# Side-chain changes in a minibinder against the penicillinase repressor

How can a small helical protein cover exposed aromatic and aliphatic side chains while also satisfying the polar groups around them? This site on the penicillinase repressor from Eubacteriales poses that problem across a helix, strands and a loop.

Target sequence: MKTRLTKSELAVMEVLWDEGEALTSAEIIQKSKEKEWKDSSVHLLINSLLKKKVVTVAGFKKTTKNYARTFVPVEGKEQFLVGQVIDNKITSDAKKRIYSYIIEKENNPEMIKYVEKLLEERKKELGVKSK

Starting binder, 69 residues: NEDEKIPKEIAKMYKLLKKLREKGKIKLGKEVLKKIDKRYFGEDDGDEELDSKDIKEIYKILKKIIKQL

Structure prediction before any mutation:
């Protein structure tokens, strides 16, 4: 299923993806460069992202008196973005177009060699015969 | 220092237990882990702070489940 994020939810995800470490809600607020939300709304945004299963609680961090939950993305940014375009409802024709566009835009021969390596490994896993 | 050590241990233990649960390798403590998961790591009240007593309880329970593996 394709998970839809609001503009404000995506802004929270950008903070989390950029940081690379688990953050509390207070830290998410502090590290935001452009606020797509009011500080008082961050708690609602985080709960929505938890419900959508794009964020998870990773642990706890000491505050002044207590402990706050820390949050991480369930998926990396690239993995999430691929899932937005290649979901379980995509047609074969659309998928072929996406693969073609990705390869057509790749101008680095070393990256092409890397993609070949990935395909060979995947063929082995699926039992596809190499030619 | 202890205020930072215990939360870090909890995070490590929880990450391990989630991974083992996905692989179906948790036999004892499965239902307790579900309750911990829902109460402390779930989608409800995810932004609510926990006190030191809650943290110690989580630590003890997760440690017990790991010892039973």

All structures and effects on binding come from computer modelling, not measurement. Each variant is built on the baseline, the best design so far, and compared with it. Residues belong to the binder unless marked as the target's.

## Variant 1

Q: What does A11D + E48Q do?

A: The pair is predicted to be deleterious and is dropped. In the baseline, A11 in helix 1 grazes target A58 and G59, and loop residue E48 makes a backbone hydrogen bond to target R69. The variant cannot be placed reliably, but a carboxylate may be costly beside those small nonpolar residues.

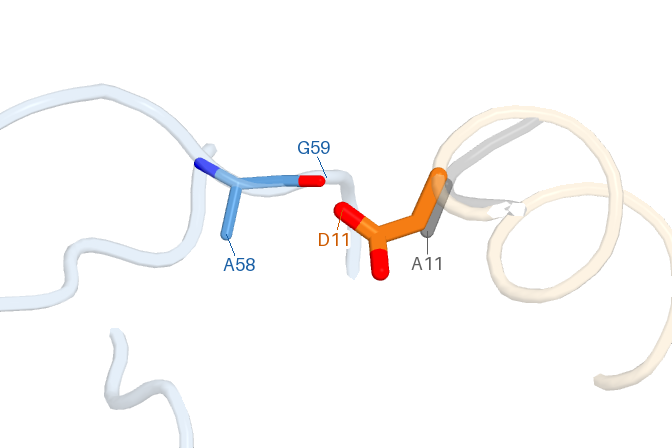
A11D overlaid on the baseline pose near target A58 and G59, with the old side chain gray, the new one orange and target residues blue. These views use one predicted model apiece and draw its polar contacts as dashes; only those that persist from model to model count as bonds in the text.

## Variant 2

Q: How does K35R + E48N fare?

A: It is computed to be favorable and becomes the baseline. Position 35 in helix 2 has no lasting target contact with either side chain. N48 only brushes target R69, and the backbone bonds to that arginine from positions 46 and 48 disappear. The contacts do not explain the gain.

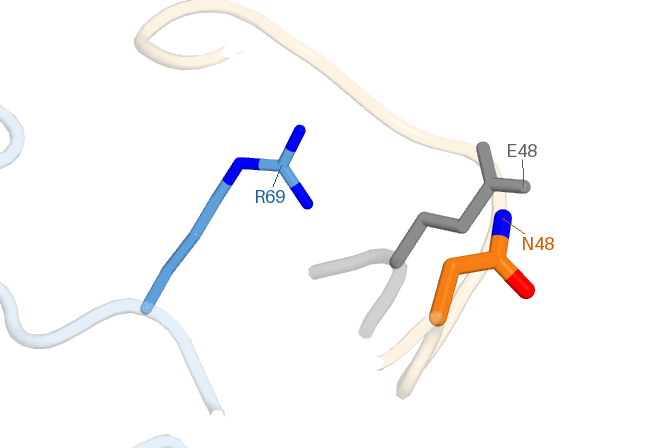
E48N beside target R69.

## Variant 3

Q: What follows from D51N + I55W + I58L?

A: The set is predicted to be strongly deleterious and is discarded. Baseline I55 and I58, in helix 3, rest against target F60, with I55 also meeting target Y67; loop residue D51 makes little contact. No dependable complex emerges, though tryptophan may be too bulky for this aromatic patch.

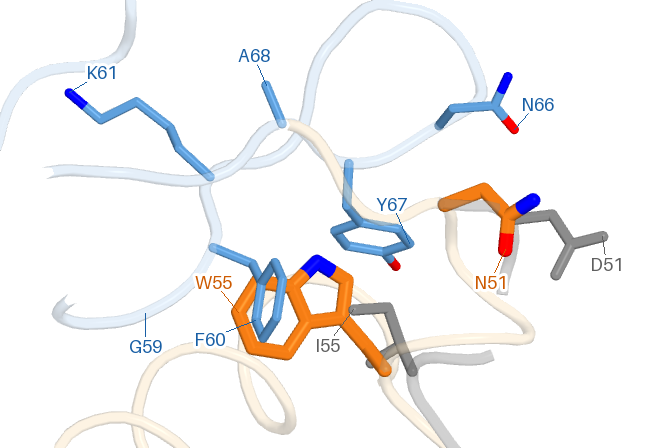
I55W and D51N overlaid on the baseline pose near target F60, N66 and Y67.

## Variant 4

Q: What about D44Y + D47L + E49L in the loop?

A: These changes are computed to be highly unfavorable, so the baseline stands. They remove the carboxylates behind D44's salt bridge with target R69 and the hydrogen bonds from D47 to target H43 and E49 to target N66. The new pose is uncertain, but hydrophobic replacements probably suit these polar partners poorly.

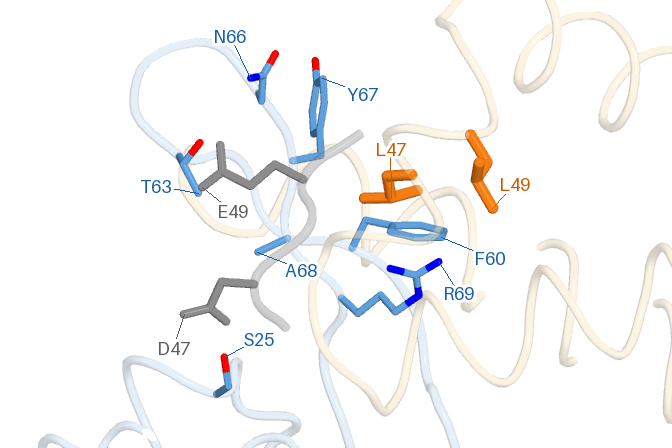
E49L and D47L overlaid on the baseline pose near target S25, T63, N66 and R69.

## Variant 5

Q: How does F41L + D51N compare?

A: It is predicted to be beneficial, and both changes carry forward. In helix 2, L41 keeps phenylalanine's contact with target V57, gives up target F60 and adds a backbone bond to target R69. Neighboring Y40 now packs against target V57 and hydrogen-bonds to its backbone, while N51 remains peripheral. The smaller leucine may let Y40 settle in, although neither change is tested alone.

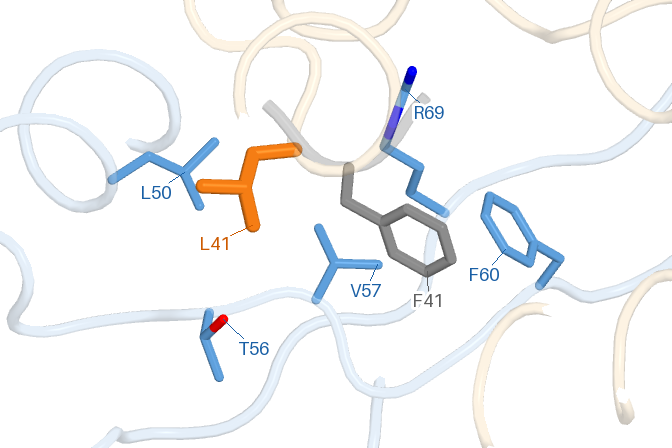
F41L among target L50, V57, F60 and R69.

## Variant 6

Q: What is the effect of D3N + I10L + E43P?

A: The trio is predicted to be severely deleterious and is not kept. In the baseline, helix 1 residues D3 and I10 touch target K62 and F60, respectively. Loop residue E43 lies against target L50 and K51 and makes a backbone bond to target N47. Proline could distort that loop, but there is no trustworthy pose to check.

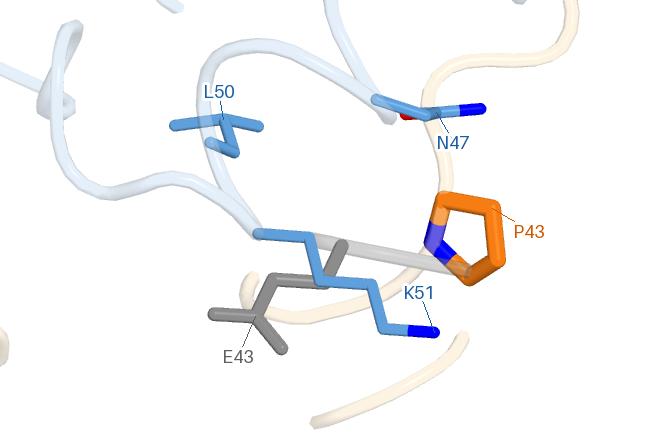
E43P near target N47, L50 and K51.

## Variant 7

Q: What does P7A + A11P + K15F do in helix 1?

A: Computed to be favorable, it becomes the baseline. A7 retains contact with target Y67 but leaves target F60. P11 covers target A58, G59 and F60, where alanine made only glancing contact, and F15 reaches target T56, which lysine did not hold. Broader nonpolar coverage of the strand plausibly explains the joint gain.

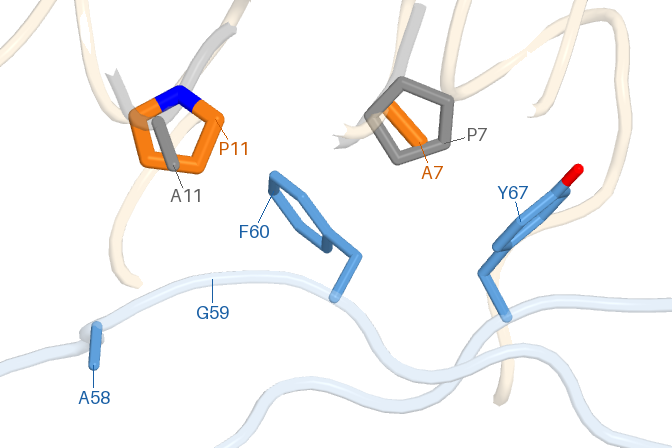
A11P and P7A with target A58, G59, F60 and Y67.

## Variant 8

Q: How does the loop respond to G46D + D47S?

A: The pair is predicted to be neutral, leaving the baseline in place. D46 gains a backbone bond to target H43, while S47 largely loses aspartate's packing against that histidine. The effects may offset each other.

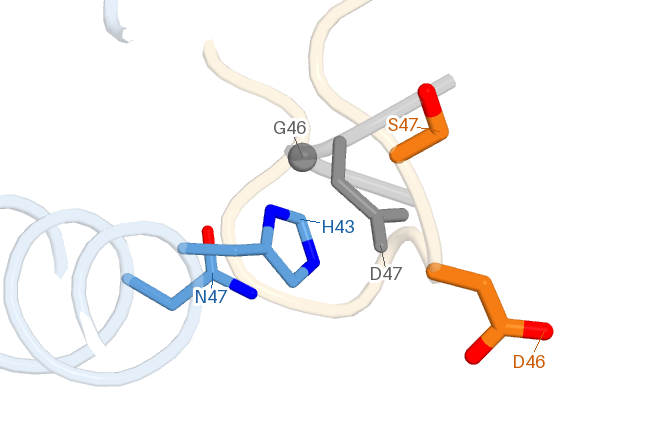
D47S and G46D near target H43 and N47.

## Variant 9

Q: What happens with R39M + G46D + D47S?

A: This too is predicted to be neutral and is not adopted. In helix 2, M39 preserves arginine's backbone bond to target R69, suggesting that the bond does not need that particular side chain. D46 and S47 only skim the target.

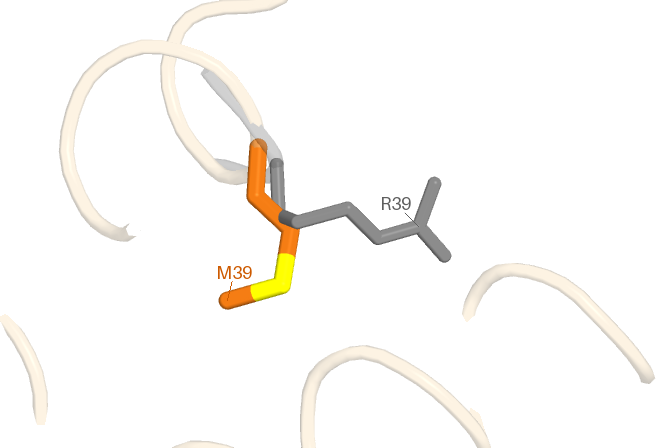
R39M, with no target residue close enough to draw.

## Variant 10

Q: Where does E4A + Y40V + N51S land?

A: It is computed to be strongly unfavorable and is dropped. In helix 1, A4 keeps the backbone bond to target Y67 but loses glutamate's packing there. V40 loses tyrosine's packing against target V57 and F60 and its hydrogen bond to the target V57 backbone. Position 51 stays marginal. The shorter side chains at 4 and 40 probably cannot span the gap.

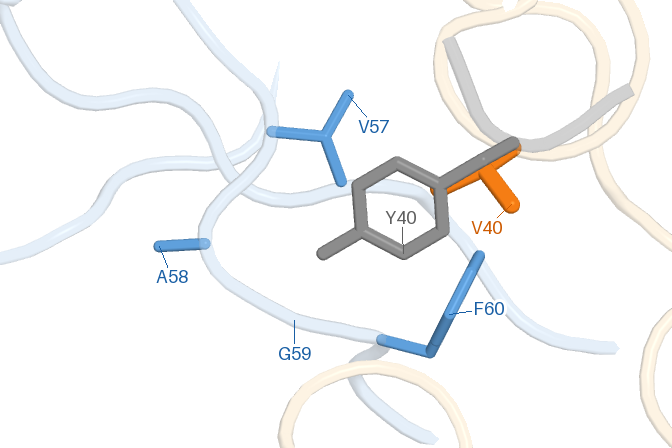
Y40V beside target V57, A58, G59 and F60.

## Variant 11

Q: What comes of G29S + G46D?

A: The predicted effect is neutral, and the baseline holds. Loop position 29 makes no stable target contact before or after. Backbone bonds form from D46 to target H43 and from D45 to target N47, without evident benefit.

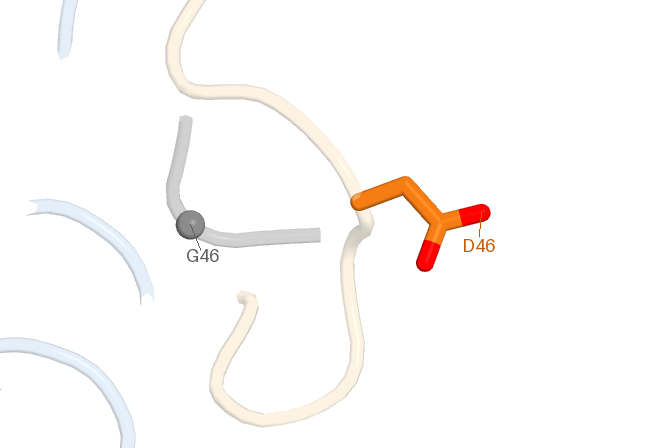
G46D, with the old binder overlaid on the new pose and no target residue close enough to draw.

## Variant 12

Q: And R39M + G46D?

A: It is computed to be neutral and is not retained. M39 keeps the backbone bond to target R69, and D46 adds one to target H43. New loop bonds may be balanced by lost packing, between P11 and target A58 and between binder L50 and target Y67.

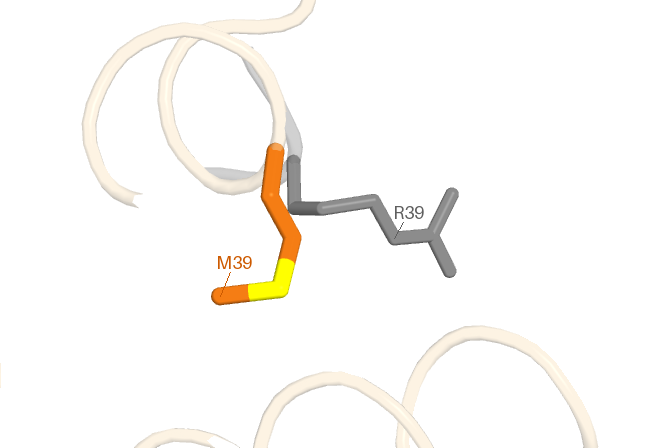
The R39M change, with no target residue near enough to show.

## Variant 13

Q: How does E4D + D47E + I55R perform?

A: It is predicted to be deleterious and is set aside. D4 gains a salt bridge with target K62, and E47 exchanges packing against target H43 for a backbone bond to target R69. R55 hydrogen-bonds to target N66 but loses isoleucine's contact with target F60. The added polar bonds may not repay the lost hydrophobic packing.

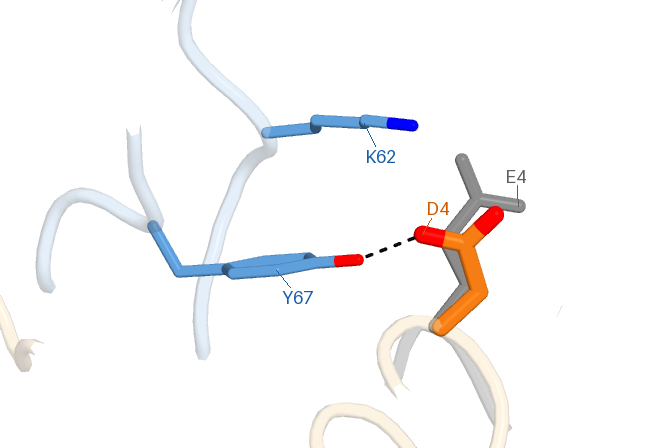
E4D with target K62 and Y67.

## Variant 14

Q: What results from D47S + I61F?

A: The combination is predicted to be neutral, so neither change is kept. S47 still lies against target H43 and adds a hydrogen bond to it, suggesting that a small polar residue can replace aspartate. Position 61 in helix 3 has no persistent target contact either way.

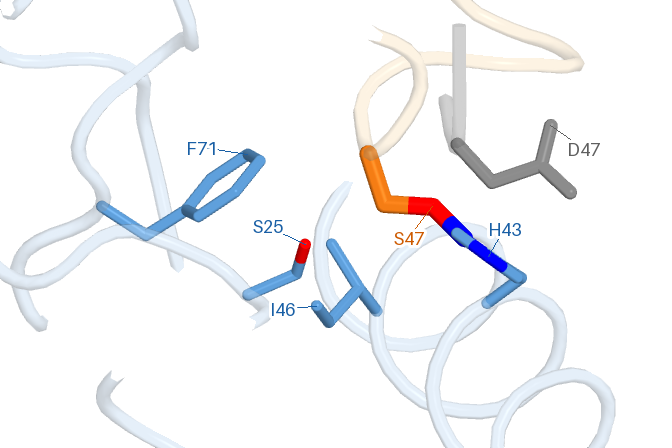
D47S near target S25, H43, I46 and F71.

## Variant 15

Q: What does F15K + Y40F do?

A: It is computed to be unfavorable, and the baseline stays. K15 gives up the contact with target T56. F40 still packs against target V57 and F60 but, lacking the hydroxyl, loses the hydrogen bond to the target V57 backbone. Either loss could be responsible.

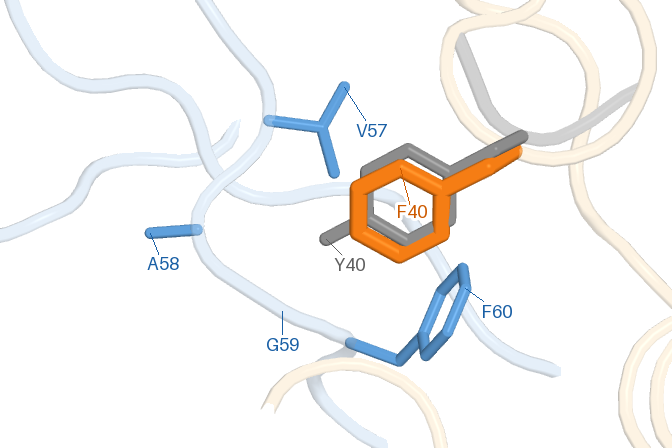
Y40F beside target V57, A58, G59 and F60.

## Variant 16

Q: How does Y40W + E43Y fare?

A: The pair is predicted to be strongly deleterious and is discarded. W40 adds contact with target A58 but loses the hydrogen bond to target V57, while P11 loses its packing against target A58 and F60. Y43 gains contact with target K51 and a hydrogen bond to the target L50 backbone. The larger indole may crowd P11 away, though Y43 could also contribute.

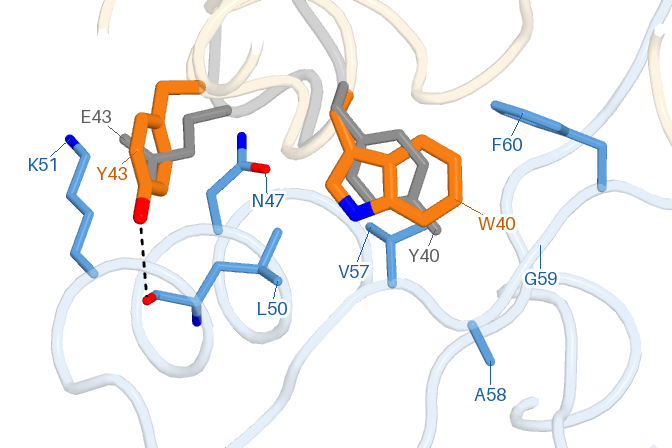
Y40W and E43Y with target L50, K51, V57, A58 and F60.

## Variant 17

Q: What is the effect of F15E + R39W?

A: Computed to be highly unfavorable, it is not adopted. Baseline F15 rests on target T56, and R39 makes a backbone bond to target R69. With no reliable new pose, the cause is unclear: charge at 15 and bulk at 39 are both candidates.

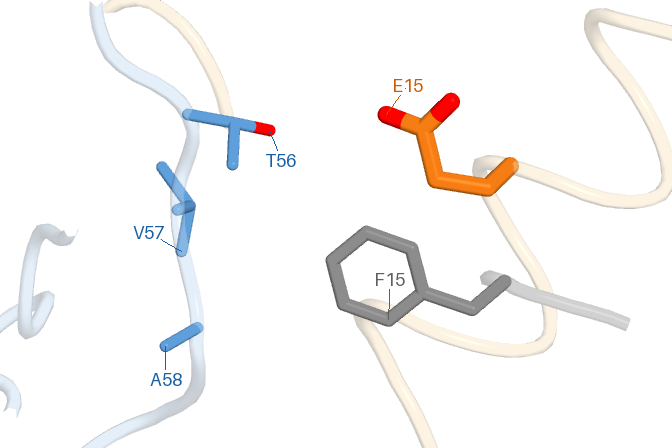
F15E near target T56, V57 and A58.

## What this target wants

The best design is variant 7, predicted to be far more favorable than the start. It carries P7A + A11P + K15F + K35R + F41L + E48N + D51N, and its interface is modelled with confidence.

Final sequence: NEDEKIAKEIPKMYFLLKKLREKGKIKLGKEVLKRIDKRYLGEDDGDNELNSKDIKEIYKILKKIIKQL

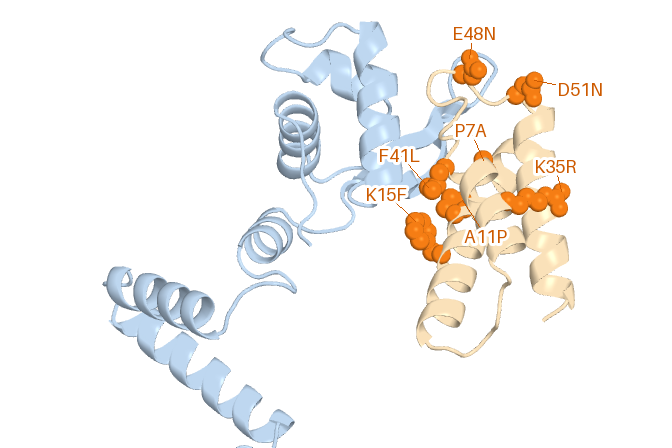
The final complex, with the target pale blue, the binder pale orange and side chains that differ from the start as orange spheres.

The predictions favor nonpolar coverage of the target's strands: I10, P11, L50 and I55 around target F60, F15 on target T56, and L41 on target V57. Tyrosine appears best suited to position 40, where it combines ring packing with a hydrogen bond to the target V57 backbone. Target Y67 is surrounded by D3, E4, A7 and I55, and pairs backbone to backbone with binder L50.

At the rim, the predictions favor a polar loop, with E49 bonding to target T63 and N66 and aspartate or serine at 47. They disfavor charge at 11, 15 or 55, tryptophan at 39, 40 or 55, proline at 43, and wholesale hydrophobic replacement of the loop's acids. Because every variant combines changes, each preference for a single position remains an inference.